Mutating a nanobody against a bacterial cupin domain protein

The target was a bacterial cupin domain protein: MSKHKTMTDRQQIAADWAARGFSCELWTDPPGQRWEGFTHATDEVVIVLEGEMEFEVEGQVHHPQPGEELFIPAGASHSARNIGGQTARWLYGYGAGHEE

The starting binder was a nanobody (VHH), numbered sequentially along its chain: QVQLQESGGGLVQAGGSLRLSCVASGRTEGLRAMVWFRQAPGKERKFVAAIHRSITSYAESVKGRFTISRDNAKNTVHLQMNSLKPEDTAVYYCHSNDPDDWDEYWGKGTQVTVSS

Predicted starting complex, target first:
């Protein structure tokens, strides 16, 4: 996926998420990178922009397609794993209830 | 512009220890996770360990033997490698990125050789 298309998709998603009260941050994981067993006090939304990611939420495994939104409820235990052979890039946003 | 420089590699006997360092210089304020990868001859580069703020993550093959840590005052990340095995022989690379600039940064690598 070209850098220009991915940056355009990020801007569009950030605007949509902001209208719904979510922040939007880009995260980059090289092949094999994993983050295990995290929780957040606020709701979280995730969209994969490129690469192949596995998300586990309260023991349920998800493989969202690029552009497909995944919702992670406040307090849910979750993990994120790059299961592809290339760098994965994805967005996450935290909802209402973070510091004002 | 960010530059990453690894150091601390060398030749060590199995069971020994090494401490790698990665110093980041330049515009480092936007960097996210600091990550160690390794590449054995003829193999693909593989994830070893990562640190972001106080959160750490490890490849299963190194859990309990390697410890990643960060000294933010010196823009330096360390990889303490204990109980080294011949299978740990590889070039070790430091990696980071600044997603706002869409830039990935790699060091030139430091060789670790573990003899039996």
């Amino acid at each position: 996926m070209s850098k220009h298309k991915t940056m355009t998709d990020r801007q569009q998603i950030a605007a949509d998420w902001a209208a719904r009260g979510f922040s939007c941050e880009l995260w980059t994981d090289p092949p094999g990178q994993r983050w295990e067993g995290f929780t957040h006090a606020t709701d979280e939304v995730v969209i994969v922009l490129e690469g192949e990611m596995e998300f586990e939420v309260e023991g349920q495994v998800h493989h969202p397609q690029p552009g497909e939104e995944l919702f992670i409820p406040a307090g849910a235990s979750h993990s994120a794993r790059n299961i592809g052979g290339q760098t994965a890039r994805w967005l996450y946003g935290y909802g209402a209830g973070h510091e004002e | 512009q960010v530059q990453l420089q690894e150091s601390g590699g060398g030749l060590v006997q199995a069971g020994g220890s090494l401490r790698l360092s990665c110093v980041a210089s330049g515009r480092t304020e936007g960097l996210r996770a600091m990550v160690w990868f390794r590449q054995a001859p003829g193999k693909e580069r593989k994830f070893v360990a990562a640190i972001h703020r106080s959160i750490t993550s490890y490849a299963e093959s190194v859990k309990g033997r390697f410890t990643i840590s960060r000294d933010n005052a010196k823009n330096t990340v360390h990889l303490q490698m204990n109980s080294l095995k011949p299978e740990d022989t590889a070039v070790y690379y430091c990696h980071s990125n600044d997603p706002d600039d869409w830039d990935e940064y790699w060091g030139k690598g430091t060789q670790v050789t573990v003899s039996s």

Every structure and binding outcome here was predicted by computation, and none was measured.

Mutant 1. The mutation D100→E lengthened an acidic side chain in the binder's CDR3, where aspartate had formed a salt bridge with R10 in a target helix. In the presence of D100→E, predicted binding to the target appeared enhanced. Glutamate kept the bridge, although the one between binder R32 and target E25 was lost. The extra methylene may have let the carboxylate meet R10 with less strain on the loop. This mutant became the current lead.

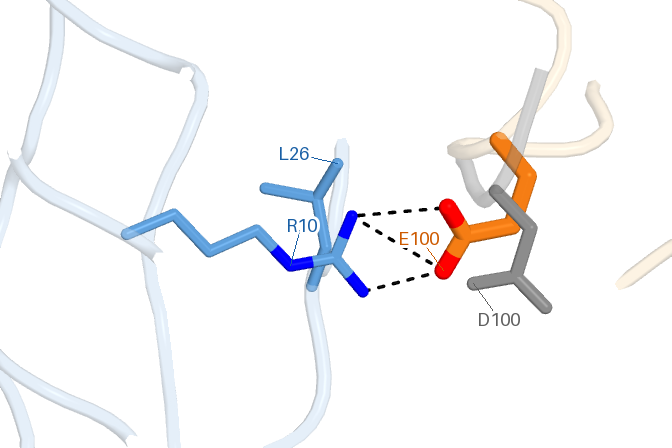
D100→E is shown near target R10 and L26, with the old side chain gray, the new one orange and the target's residues blue. Here and below, any dashes link polar atoms that lie close in one sampled model; the text counts only contacts that most of the models share.

Mutant 2. R32→Y in CDR1 was paired with A50→G in CDR2. The arginine had rested against target W27, and the alanine against target W35. For this variant, the interface was predicted to bind far worse. The tyrosine only grazed target E25, and the glycine scarcely reached W35. Binder E100 also lost its bridge to target R10, despite gains elsewhere that included a bridge from binder D103 to target K3. Poorer cover of the tryptophans was a plausible cause, but the blame could not be divided between the mutations.

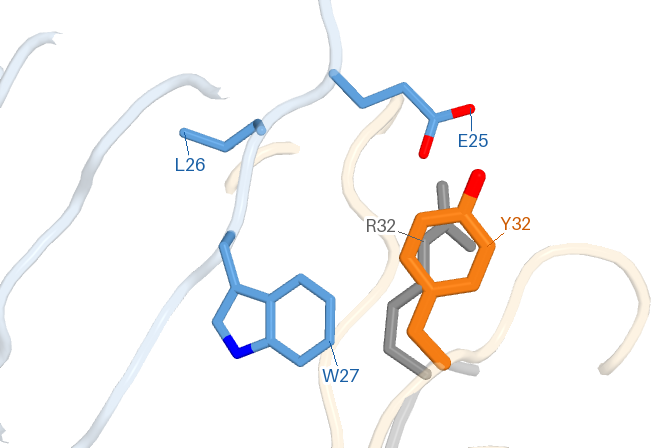
R32→Y is shown with target E25, L26 and W27.

Mutant 3. S57→D placed a charge in CDR2, where serine had hydrogen-bonded to the backbone of target R34 and lain against target W35. Under S57→D, computed binding was impaired. The aspartate gave up those contacts for target E36, touching it and bonding to its backbone. Binder R32 regained target E25 and binder W106 reached target P30, without making up the difference. A small, neutral hydroxyl probably suited this strand better than a carboxylate set beside another acid.

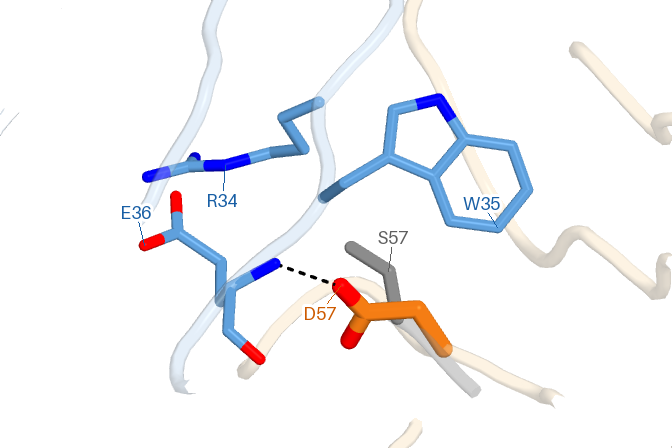
S57→D is shown with target R34, W35 and E36.

Mutant 4. I55→R replaced a hydrophobic CDR2 residue that had sat against target W35 and F38. It seemed that I55→R, when placed in the current lead, was unfavorable to predicted binding. Arginine still touched F38, and it added a hydrogen bond to target H40 and a salt bridge to the target's own E100, but it left W35. Exposed polar contacts must compete with water, so they may have been worth less than isoleucine's fit against the aromatic rings.

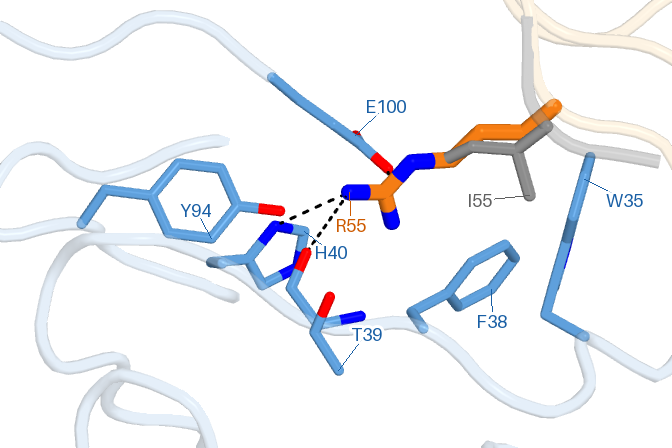
I55→R is shown with target W35, F38, H40 and E100.

Mutant 5. P99→I changed a CDR3 proline that had leaned on target L26. In the presence of P99→I, modelled binding appeared greatly diminished. The mutant could not be placed reliably on the target, so there were no contacts to explain the result. Isoleucine is also nonpolar, which suggested that proline offered something more, perhaps its compact shape or the restraint its ring puts on the backbone.

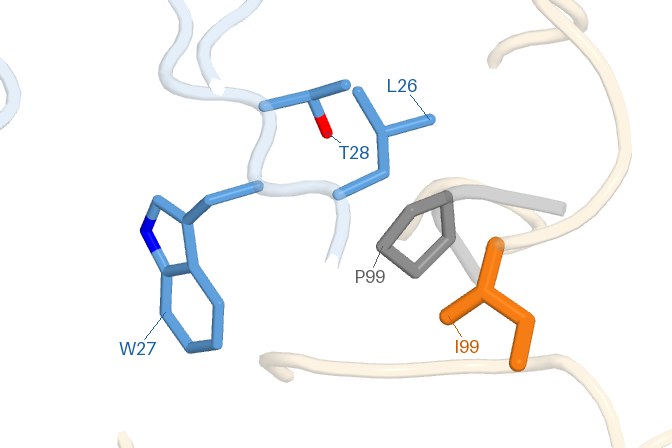
P99→I is shown with target L26, W27 and T28.

Mutant 6. A33→P in CDR1 came with P99→G in CDR3. The alanine had touched target W35, and the proline target L26. For this variant, the interface was expected to bind worse. The new proline met target W27 as well as W35, while the glycine lost L26 and made a backbone hydrogen bond to target R10. Binder R32 and W102 also gained polar contacts. A looser CDR3 or a crowded position 33 could have outweighed these gains, and the pairing left open which mattered.

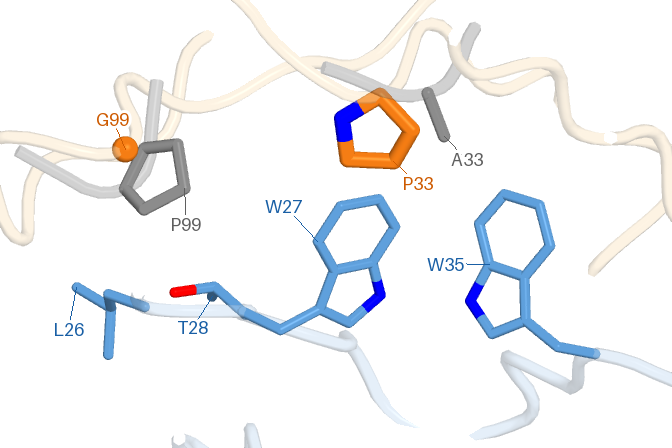
P99→G and A33→P are shown with target L26, W27, T28 and W35.

Mutant 7. A33→Y and S57→A altered binder residues that had each touched target W35, the serine also bonding to the backbone of target R34. Under these mutations, predicted binding was severely impaired. No dependable arrangement of the complex emerged. Tyrosine may have been too large for the space beside W35, and alanine had no hydroxyl to offer R34, but neither explanation was tested separately.

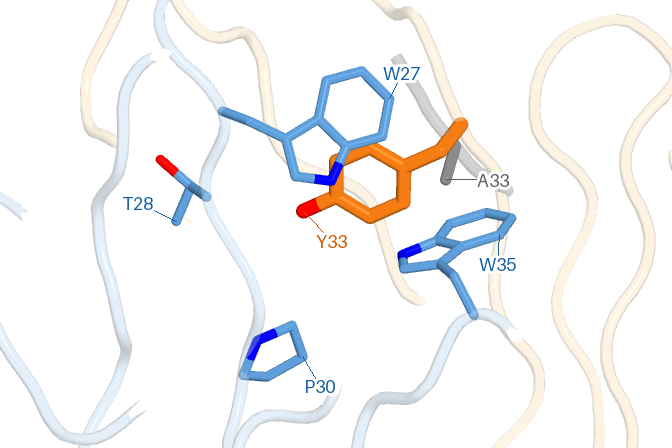
A33→Y, laid onto the earlier design's pose, is shown with target W27, T28, P30 and W35.

Mutant 8. A50→T and S57→R enlarged two CDR2 side chains. Both had lain against target W35, and the serine had held the backbone of target R34. It seemed that the pair, placed in the current lead, was highly unfavorable to computed binding. The binder's position on the target was again uncertain. Added bulk around W35 was one possible cause, and a positive charge brought near R34 was another.

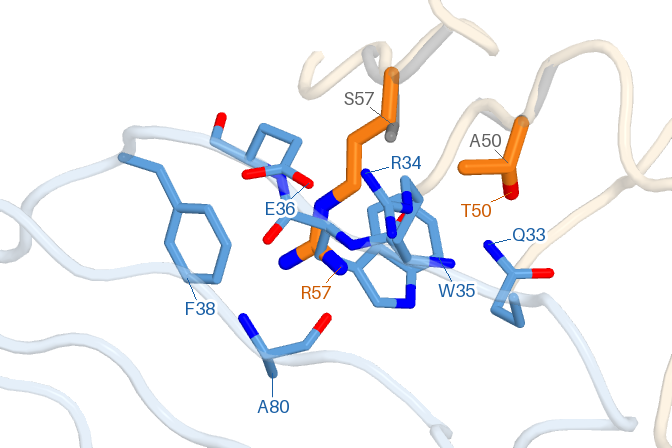
S57→R and A50→T, laid onto the earlier design's pose, are shown with target Q33, R34, W35 and E36.

Mutant 9. V35→L in CDR1 accompanied H52→Y in CDR2. The binder's valine had contacted target Q33, and its histidine target W27 and W35. In the presence of these mutations, predicted binding appeared sharply diminished, and no trustworthy pose was obtained. Each mutation kept the broad character of its residue, aliphatic or aromatic, while increasing its size. A close fit at one or both sites may have left no room for even that much change.

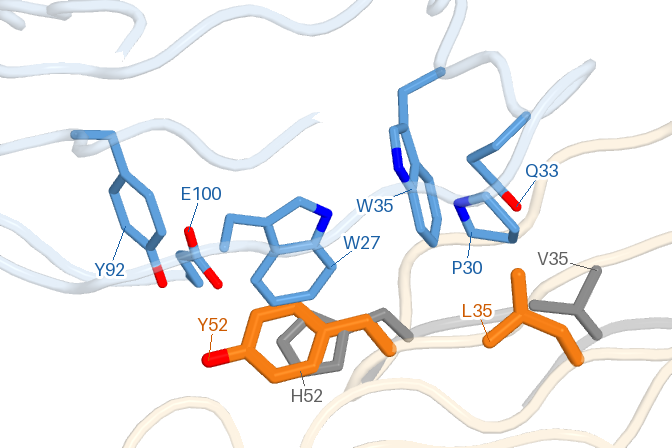
H52→Y and V35→L are shown with target W27, P30, Q33 and W35.

Mutant 10. E100→L removed the CDR3 carboxylate that had paired with target R10. For the E100→L variant, the modelled interface bound far worse. Leucine found no lasting partner on the target. Other contacts appeared, including a salt bridge from binder E60 to target R34 and a backbone hydrogen bond from binder P99 to R10, but they did not compensate. Since aspartate and glutamate had each bridged to R10, this single mutation pointed to negative charge as the important property at position 100.

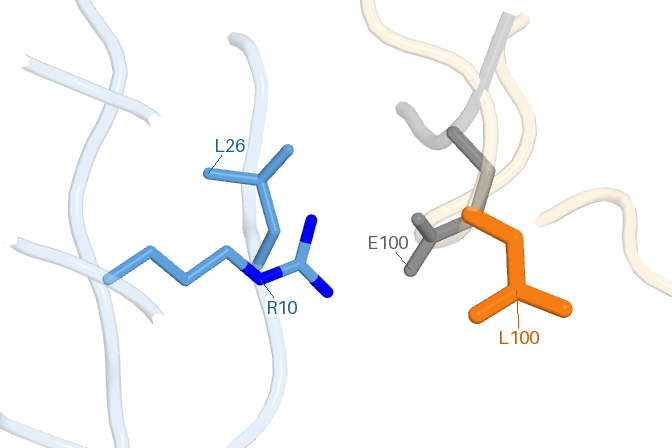
E100→L is shown with target R10 and L26.

Mutant 11. N97→D and P99→G both fell in CDR3. The asparagine had touched target T28 and hydrogen-bonded to its backbone, and the proline had rested on target L26. Under this pair, predicted binding was badly impaired, with no credible placement of the binder. Aspartate resembles asparagine in shape but lacks its side-chain hydrogen-bond donor, which T28 may have needed. Glycine could also have loosened the loop, so the two effects remained entangled.

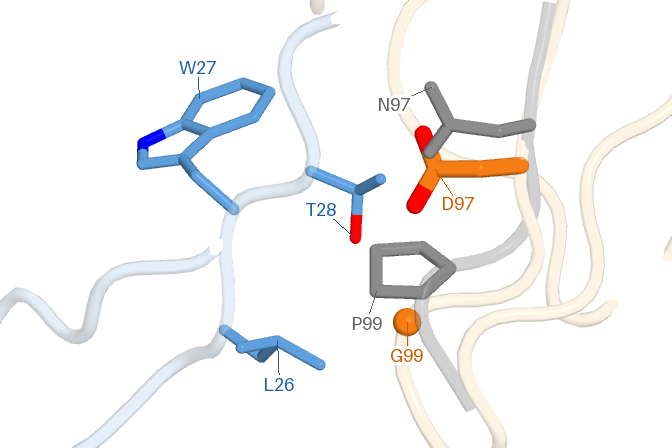
P99→G and N97→D are shown with target L26, W27 and T28.

Mutant 12. A33→V added two methyl groups to the CDR1 alanine that had touched target W35. It seemed that A33→V, when placed in the current lead, was unfavorable to predicted binding. Valine reached target W27 as well as W35, and binder E104 gained a salt bridge to target R89, so the contacts alone did not account for the decline. A branched side chain may have fitted awkwardly by the tryptophans, a reading consistent with the proline and tyrosine mutants at this position.

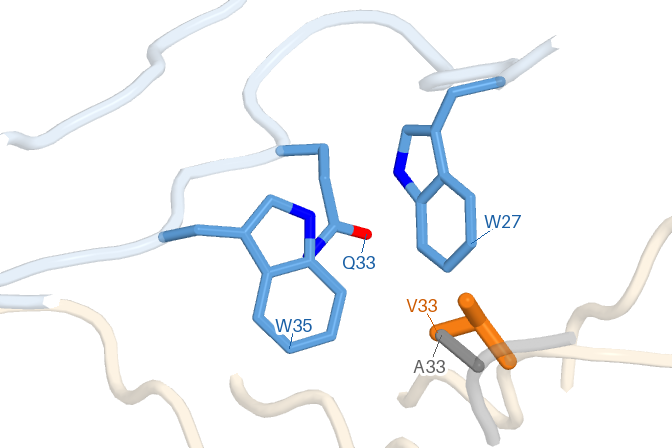
A33→V is shown with target W27, Q33 and W35.

Mutant 13. I55→P in CDR2 was combined with W102→Y in CDR3. The isoleucine had covered target W35 and F38, and the tryptophan had lain against target T6 and R89. In the presence of these mutations, computed binding appeared greatly diminished. Proline kept only F38, while tyrosine touched target K3, M7 and R89. The loss of W35 echoed I55→R and may have contributed, although the tyrosine's share was unknown.

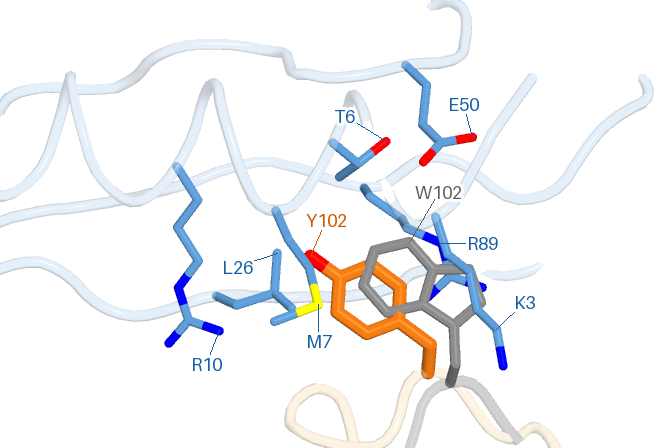
W102→Y is shown with target K3, T6, M7 and R89.

Mutant 14. A33→G in CDR1 came with N97→I in CDR3. The alanine had contacted target W35, and the asparagine had bonded to the backbone of target T28. For this variant, the interface was predicted to bind far worse, and the complex had no well-defined pose. Glycine took away the methyl group facing W35, and isoleucine's side chain could not hydrogen-bond to T28. Either loss might have been responsible.

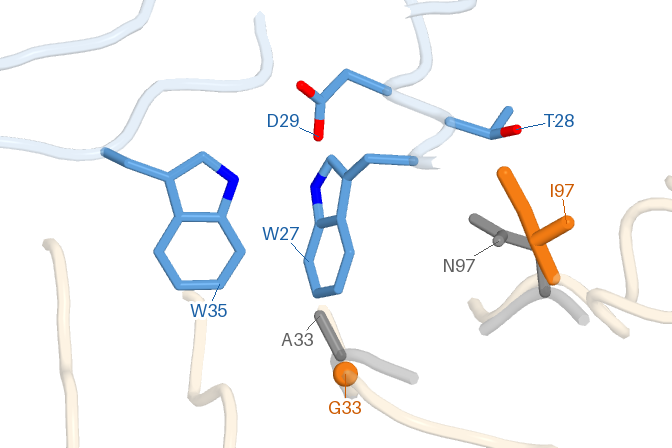
N97→I and A33→G, laid onto the earlier design's pose, are shown with target W27, T28, D29 and W35.

Mutant 15. N97→S and W102→E made two CDR3 residues smaller. The asparagine had held the backbone of target T28, and the tryptophan had touched target T6 and R89. Under these mutations, predicted binding was improved. Serine maintained a hydrogen bond to T28, while glutamate lay against target K3 and R89 and formed salt bridges with them. An acid plausibly complemented this basic patch better than an aromatic ring, though neither mutation was tried alone and the credit belonged to the pair. This mutant became the current lead.

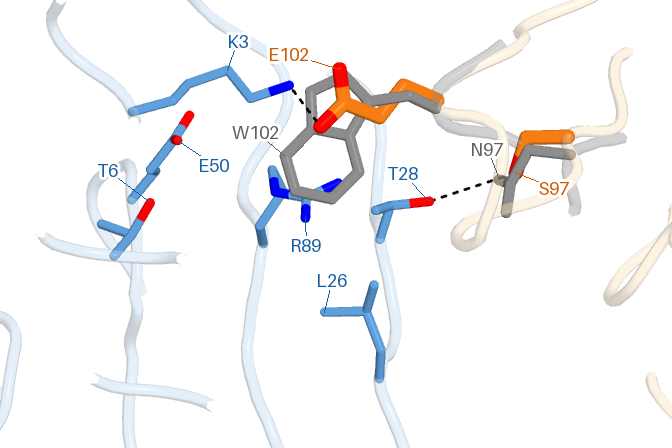
W102→E and N97→S are shown with target K3, T6, T28 and R89.

Mutant 16. E100→N and D101→S neutralized neighboring CDR3 acids. The glutamate had bridged to target R10, whereas the aspartate had made no persistent target contact. It seemed that the pair, placed in the current lead, was unfavorable to modelled binding. Neither new residue engaged the target steadily. Binder S97 lost its hydrogen bond to target T28, and binder P99 slipped off target W27 and T28, though its backbone bonded to R10 and binder R32 regained target E25. As with E100→L, the missing bridge to R10 was a likely cause, but D101→S could have contributed.

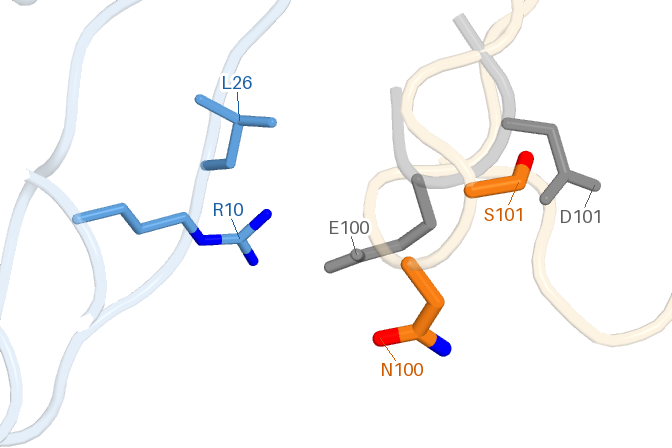
E100→N and D101→S are shown with target R10 and L26.

The best design overall was mutant 15, which carried D100→E, N97→S and W102→E. It was predicted to bind far better than the starting nanobody, with moderate confidence in the modelled interface.

Its sequence was: QVQLQESGGGLVQAGGSLRLSCVASGRTEGLRAMVWFRQAPGKERKFVAAIHRSITSYAESVKGRFTISRDNAKNTVHLQMNSLKPEDTAVYYCHSSDPEDEDEYWGKGTQVTVSS

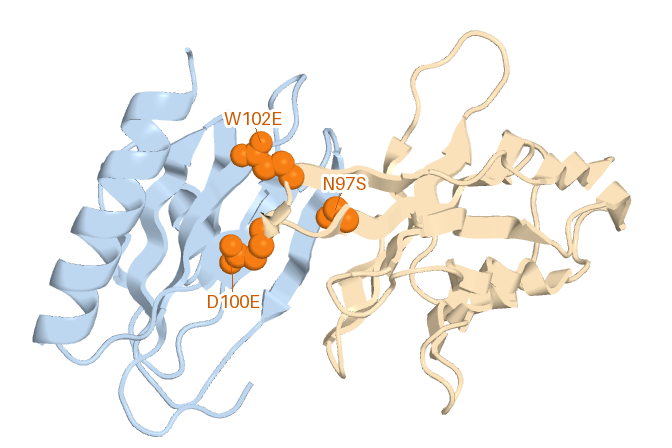
The whole final complex is shown with the target pale blue, the binder pale orange and the side chains that differ from the start as orange spheres.

The predictions favored a binder that met the target's basic residues with acids in CDR3. Glutamate at binder position 100 paired with target R10, and glutamate at 102 with target K3 and R89, the latter supported only together with N97→S. Along the target strand from L26 to T28, the preferred binder residues were proline at 99 and a small, neutral hydrogen-bonding residue at 97.

Around the target's aromatic W27, W35 and F38, the predictions favored the original fit: binder R32, small alanines at 33 and 50, H52, a hydrophobic I55, and S57 bonded to the backbone of target R34. Binder V35, F37, F47 and H95 covered the target stretch from P30 to R34, although the last three were never varied. The changes to avoid were removing the charge at 100, replacing the proline at 99, enlarging the small residues beside target W35, and trading contact with that tryptophan for polar contacts elsewhere.